User: The target is a YopX family protein from Megamonas funiformis.

Target sequence: MDKILFRAKEKKNNTWVYGSYIQKGDTHLILPKGQYRSKKIHLYTLGQYVTTDPYGHDVYEGDILNVDDEYLALVDFDNERRGFVLNSTTLNEPFEDSITEFYVGGNKYDNPELVEEIEKRE

Starting binder: MNIRRVTVIFEIPKIVRVERAEDIVVIVVEDGGPGIRVPPTLEVTREGDKRIGRVVVEVPLREGSEVDVFVFDRNDNLLGYLSFIPQ

Folding the sequences together gives this model.
């Protein structure tokens, strides 16, 4: 795992941009891969690459995973564990310790209905 | 236009293999213009468990230009960044 990659929504058009995160003064930006012109971003959408699912799709912080075809969980960062975790109503476990099969089903920014589904399982 | 000595200091992530100048690519941009690759020197030191990279380039820069300096590894990971206006 030797790639350092981020995503965020570009302020100009609200679409996802992928690349390196830069802070220039008070401005938050992503530098897209292979380019040297950065894009202003909505900071609250910033997420780091975590891993790649079994189908070849990259998993980012803020993604919602379908785990073992049994439940949905949010990929989040836990400051106390200093690592990425799967977060659901009943689960807060290190990402690598708790799952055997998964795929990206959406993300909390584009799919707020999936967040509501996670929260309703209380 | 004067040749400027620019130093970029950054923590080298544990997953990144950078030991020598050949392991990095440095790009300089003036006023949003084309990215120019410049030859660097690299010094790697340790502070506890952290590895610190110190990169130096010498590049002609126009006084008053808005300068961005990017330091990448060979996998296009951004390791260091600096923005300034030369006086």
């Amino acid at each position: 795992m030797d790639k350092i990659l981020f995503r965020a929504k570009e302020k100009k058009n609200n679409t996802w941009v992928y690349g390196s995160y830069i802070q220039k003064g008070d401005t938050h930006l992503i530098l897209p891969k292979g380019q040297y012109r950065s894009k202003k971003i909505h900071l609250y959408t910033l997420g780091q690459y975590v891993t790649t699912d079994p189908y070849g799709h990259d998993v980012y912080e803020g993604d919602i995973l379908n785990v073992d075809d049994e439940y949905l969980a949010l990929v989040d960062f836990d400051n106390e564990r200093r690592g990425f975790v799967l977060n659901s109503t009943t689960l807060n476990e290190p990402f690598e310790d708790s799952i055997t099969e998964f795929y990206v089903g959406g993300n909390k920014y584009d799919n707020p209905e999936l967040v509501e589904e996670i929260e309703k399982r209380e | 236009m004067n040749i400027r000595r620019v130093t970029v200091i950054f923590e080298i992530p544990k997953i990144v293999r950078v030991e020598r100048a050949e392991d990095i690519v440095v790009i300089v941009v003036e006023d949003g213009g084309p990215g120019i690759r410049v030859p660097p020197t690299l010094e790697v030191t340790r502070e506890g468990d952290k590895r610190i990279g110190r990169v130096v380039v010498e590049v002609p820069l126009r006084e008053g230009s808005e300068v961005d300096v990017f330091v990448f590894d060979r996998n296009d990971n951004l390791l260091g960044y600096l923005s300034f206006i030369p006086q």

Reply: All structures and outcomes here are computed predictions, not experimental measurements.

User: The binder's strand residue F70 rests against target I22, L31 and Y36. What does F70->Q do?

Reply: It ranks lower, so the starting binder remains the baseline. Glutamine keeps the contact with target L31 and hydrogen-bonds to the Y36 backbone, which probably does not repay the lost ring packing.

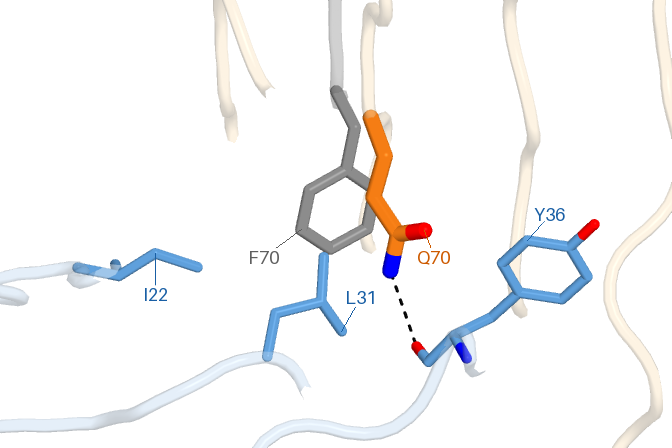
F70->Q beside target I22, L31 and Y36, with the old side chain gray, the new one orange and target residues blue. Only one of the repeated predictions is pictured each time, with dashes for its possible hydrogen bonds; the text follows the consensus of the predictions, so the two can differ.

User: What about F70->I with the loop mutations N75->R and N77->F? Binder N75 grazes target K33, while binder N77 touches target I4 and hydrogen-bonds to its backbone.

Reply: This design ranks far lower. No reliable pose emerges. Phenylalanine's side chain cannot replace that hydrogen bond, but any of the three mutations could be responsible.

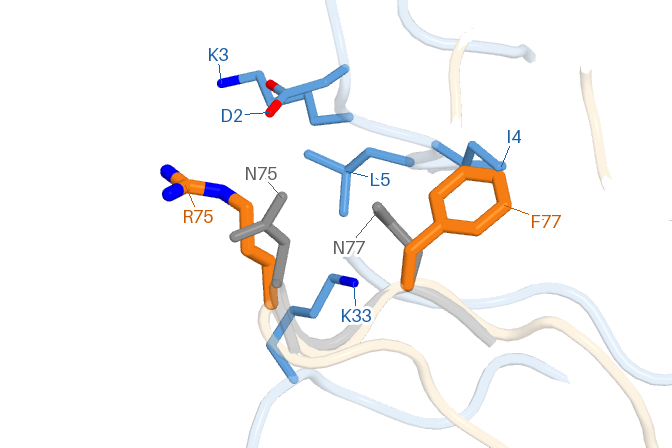
N77->F and N75->R overlaid on the baseline pose, near target D2, K3, I4, L5 and K33.

User: Binder I27 touches target Y36, binder E66 forms a salt bridge with target K24, and binder L78 meets target S20 and I22. How do I27->K, E66->D and L78->F fare together?

Reply: They are predicted to be very harmful. The binder's placement becomes uncertain, and the effects of a new charge, a shorter acid and a bulkier ring cannot be separated.

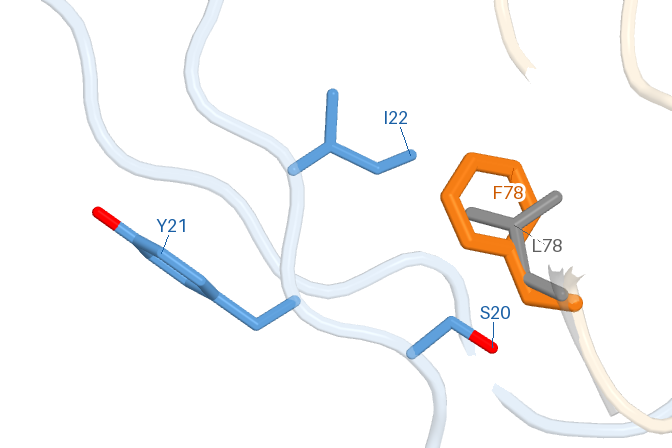
L78->F beside target S20, Y21 and I22.

User: And Y81->E, where the binder's strand tyrosine lies against target I22?

Reply: That ranks far below the baseline. There is no dependable pose, though a charged carboxylate is plausibly a poor partner for nonpolar isoleucine.

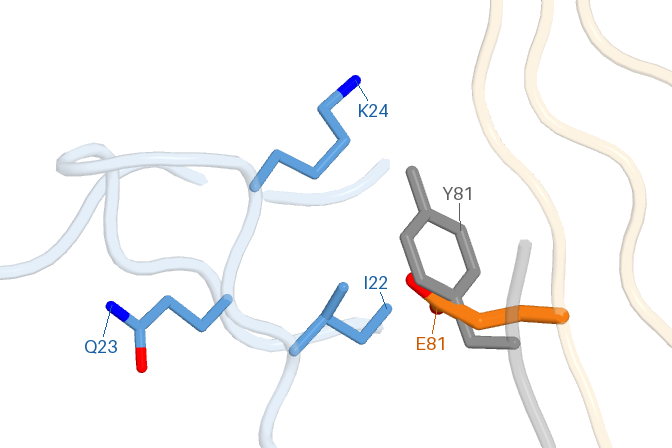
Y81->E near target I22, Q23 and K24.

User: The binder's loop residue I15 contacts target D2 and I4. What happens with I15->F?

Reply: It ranks higher and becomes the baseline. The ring spans target M1, D2, K3 and I4. Broader coverage of the target's N-terminus seems to outweigh the loss of binder P13's contact with target I4 and binder L78's with target I22.

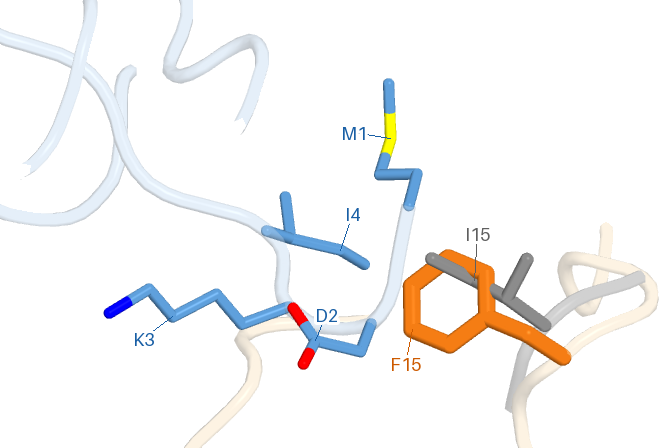
I15->F beside target M1, D2, K3 and I4.

User: In this baseline, binder F70 touches target L31. How does F70->L compare?

Reply: It ranks much lower. Yet leucine reaches target L31 and Y36, while binder D76 and L78 gain contacts with target K33 and I22, respectively. The contacts do not explain the drop.

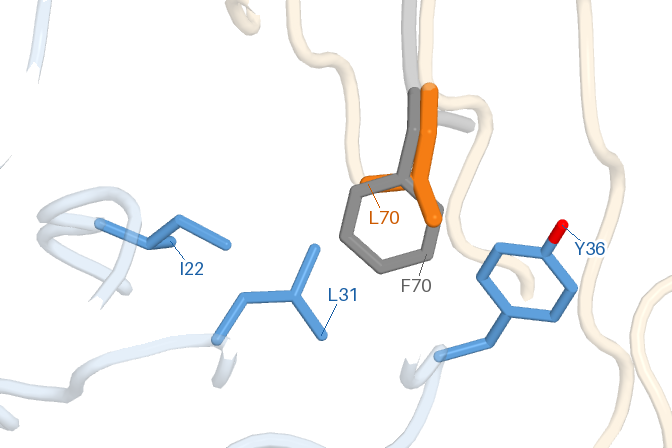
F70->L among target I22, L31 and Y36.

User: The binder's strand residue D68 forms a salt bridge with target K24. What about D68->L?

Reply: The mutation is predicted to be strongly harmful. The complex has no trustworthy pose, likely because leucine cannot pair with the lysine's positive charge.

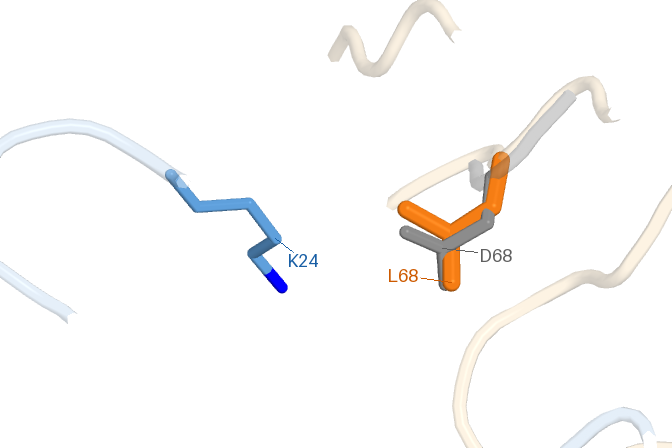
D68->L beside target K24.

User: Suppose I27->V, F70->K and F72->Q come together. The original strand residues touch target Y36, L31 and both, respectively.

Reply: The combination ranks far lower. Its placement is unreliable. Replacing two aromatic rings with polar side chains may strip the cover from target L31 and Y36, though no single mutation can be blamed.

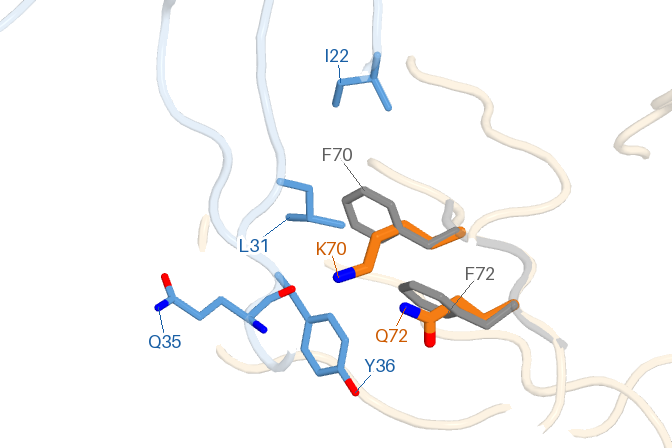
F70->K and F72->Q overlaid on the baseline pose, near target I22, L31, Q35 and Y36.

User: What of I27->F, E66->K and Y81->H, at positions contacting target Y36, K24 and I22, respectively?

Reply: Together they are predicted to be very harmful. No convincing pose results. The new lysine could repel target K24, but the other mutations may matter as much.

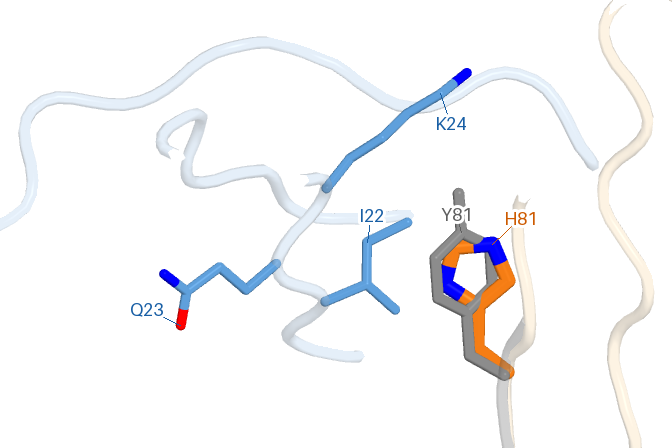
Y81->H overlaid on the baseline pose, beside target I22, Q23 and K24.

User: How does I27->V do alone, where the binder's isoleucine leans on target Y36?

Reply: It is predicted to be helpful and joins I15->F in the baseline. Valine still touches target Y36, so the contacts leave the gain unexplained. Perhaps the smaller side chain, still well suited to a strand, fits more comfortably.

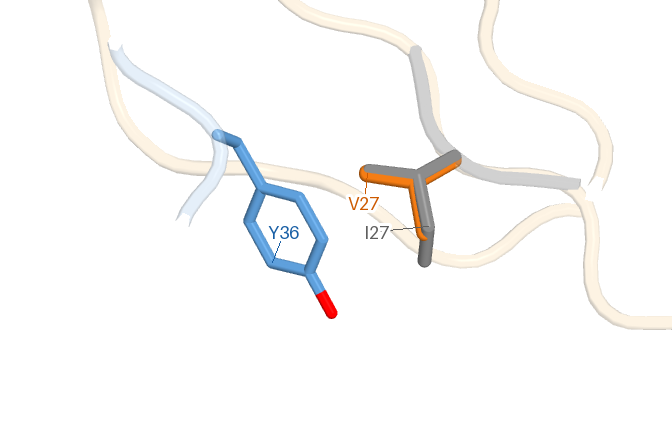
I27->V beside target Y36.

User: Binder F72 sits against target L31 and Y36. What follows from F72->W?

Reply: This design ranks far lower and is not kept. Tryptophan retains target Y36 but loses L31, while binder D76 gains a salt bridge with target K33. The larger ring may sit awkwardly in these surroundings.

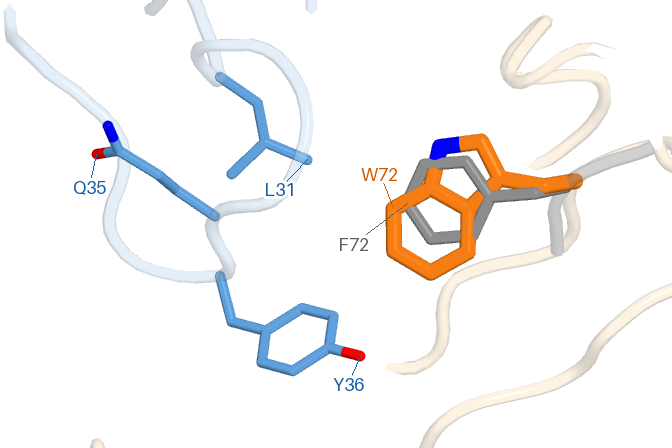
F72->W near target L31, Q35 and Y36.

User: And F72->W with G35->A and V57->I? The binder's loop residue G35 only brushes target Y36, and its strand residue V57 has no consistent target contact.

Reply: The design ranks higher, and all three mutations enter the baseline. Binder W72 now contacts target L31 and Y36 and hydrogen-bonds to the latter. Binder A35 also meets that tyrosine, while binder I57 makes no lasting target contact. The alanine, the isoleucine or both may help seat the larger ring, but their contributions cannot be separated.

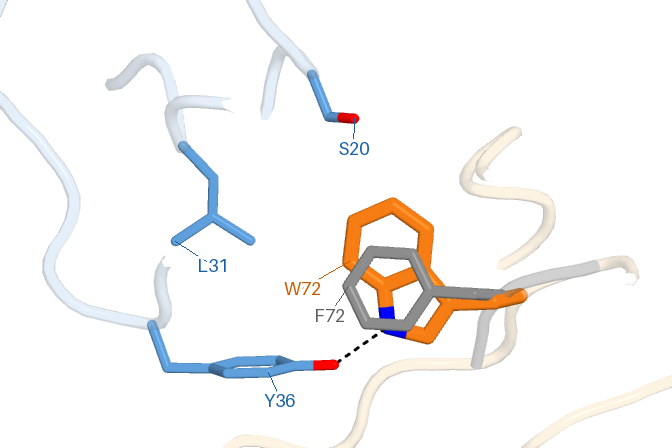
F72->W near target S20, L31 and Y36.

User: Binder D68 still pairs with target K24. What does D68->E change?

Reply: It is predicted to be harmful. The salt bridge survives, so the contacts offer no explanation, though the longer, more flexible acid may pair less favorably.

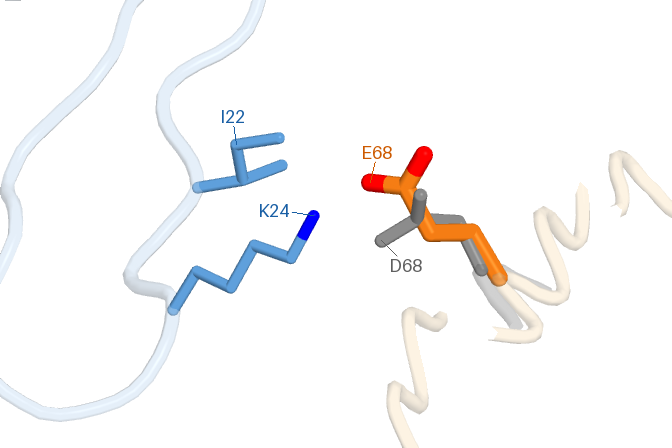
D68->E beside target I22 and K24.

User: What about Y81->L, replacing the binder's ring against target I22?

Reply: It ranks much lower than the baseline. The pose is uncertain, suggesting that hydrophobicity alone is insufficient here.

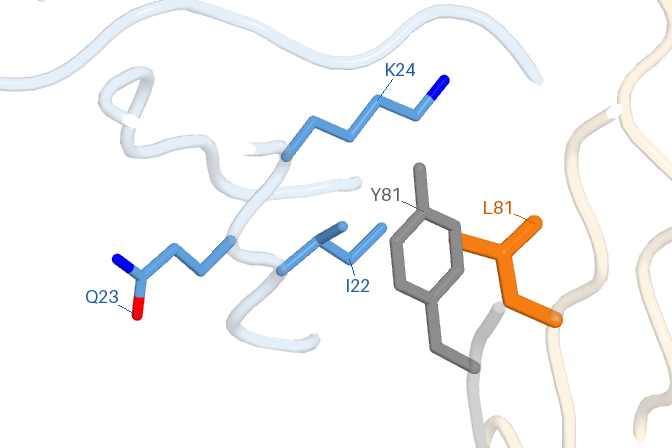
Y81->L beside target I22, Q23 and K24.

User: And Y81->M, at the same contact with target I22?

Reply: Methionine is also predicted to be very harmful. No reliable placement emerges, and a flexible chain apparently cannot stand in for tyrosine's flat ring and hydroxyl.

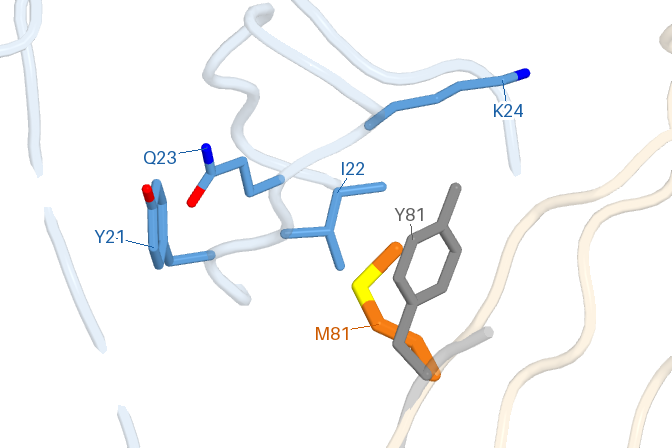
Y81->M overlaid on the baseline pose, near target Y21, I22, Q23 and K24.

User: The binder's loop residue L78 now touches target S20. How does L78->Q fare?

Reply: It ranks far lower. Without a dependable pose the cause is unclear, but the polar amide may give up useful nonpolar packing.

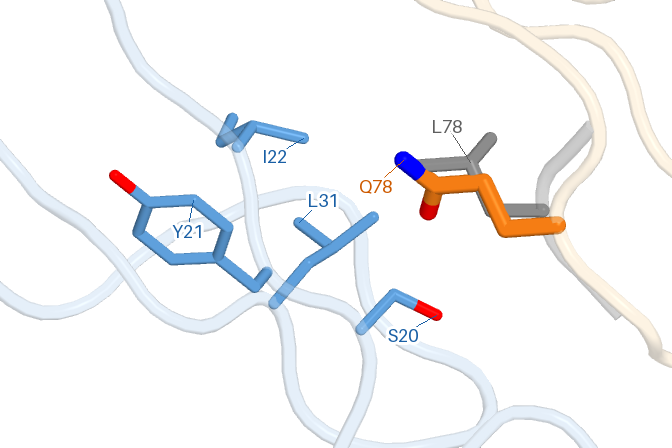
L78->Q overlaid on the baseline pose, near target S20, Y21, I22 and L31.

User: What does L78->Y do at that spot beside target S20?

Reply: Tyrosine is predicted to be strongly harmful too. The pose is again uncertain. Taken with glutamine, this suggests the site favors both leucine's size and its nonpolar character.

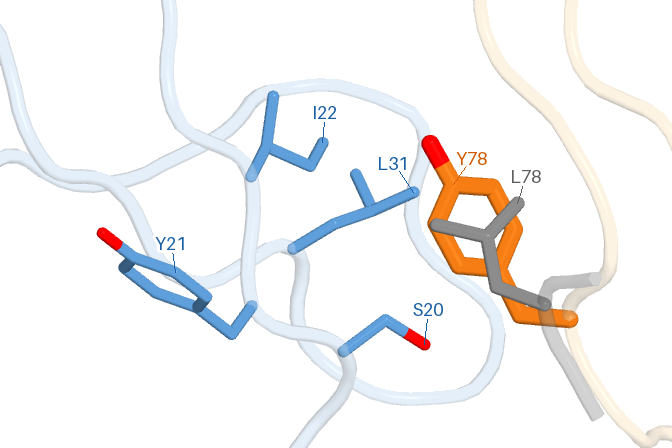
L78->Y among target S20, Y21, I22 and L31.

User: Consider V29->I, F70->Y and Y81->F. On the binder's strands, V29 touches target Y36, F70 meets target L31 and Y36, and Y81 covers target I22.

Reply: The design ranks far lower. It has no credible pose, although each mutation adds or removes just one small group. Crowding near target Y36 or loss of binder Y81's hydroxyl could contribute.

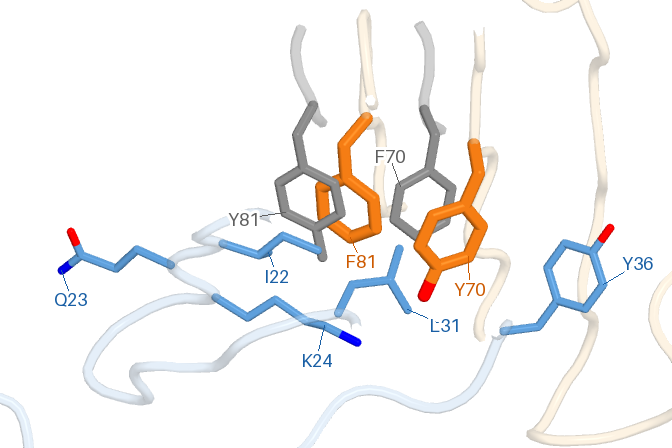
F70->Y and Y81->F near target I22, Q23, K24, L31 and Y36.

User: Which design is best overall?

Reply: The one carrying I15->F, I27->V, G35->A, V57->I and F72->W. It ranks far higher than the starting binder, and its interface is confidently predicted.

Final sequence: MNIRRVTVIFEIPKFVRVERAEDIVVVVVEDGGPAIRVPPTLEVTREGDKRIGRVVIEVPLREGSEVDVFVWDRNDNLLGYLSFIPQ

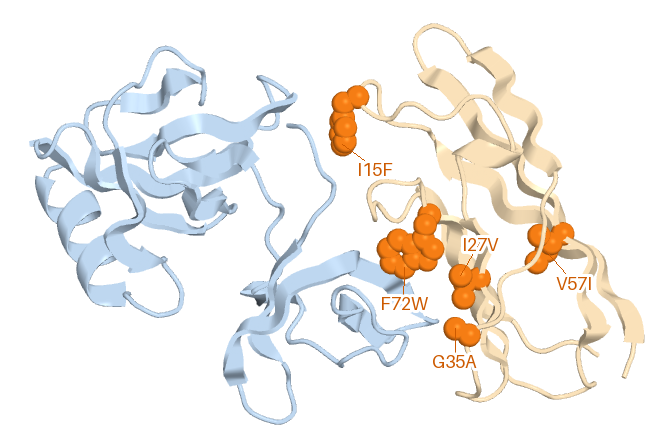
The whole final complex, with the target pale blue, the binder pale orange and side chains that differ from the start as orange spheres.

User: What does this target want from a binder?

Reply: The predictions favor closely fitted packing around target L31 and Y36, supplied by binder F70 and W72 and the smaller V27, V29 and A35. That tryptophan is favored only in the design that also has binder A35 and I57.

At the target's N-terminus, they favor an aromatic ring at binder position 15. Binder P13 and N77 also touch target I4, the asparagine hydrogen-bonding to its backbone. Target K24 pairs with binder E66 and D68, with binder S83 alongside, and the shorter acid is preferred at 68. Binder Y81 covers target I22, and binder L78 meets target S20.

The predictions argue against removing the binder's charge at 68, replacing its F70 or Y81 with nonaromatic side chains, or putting a polar or bulky residue at its position 78.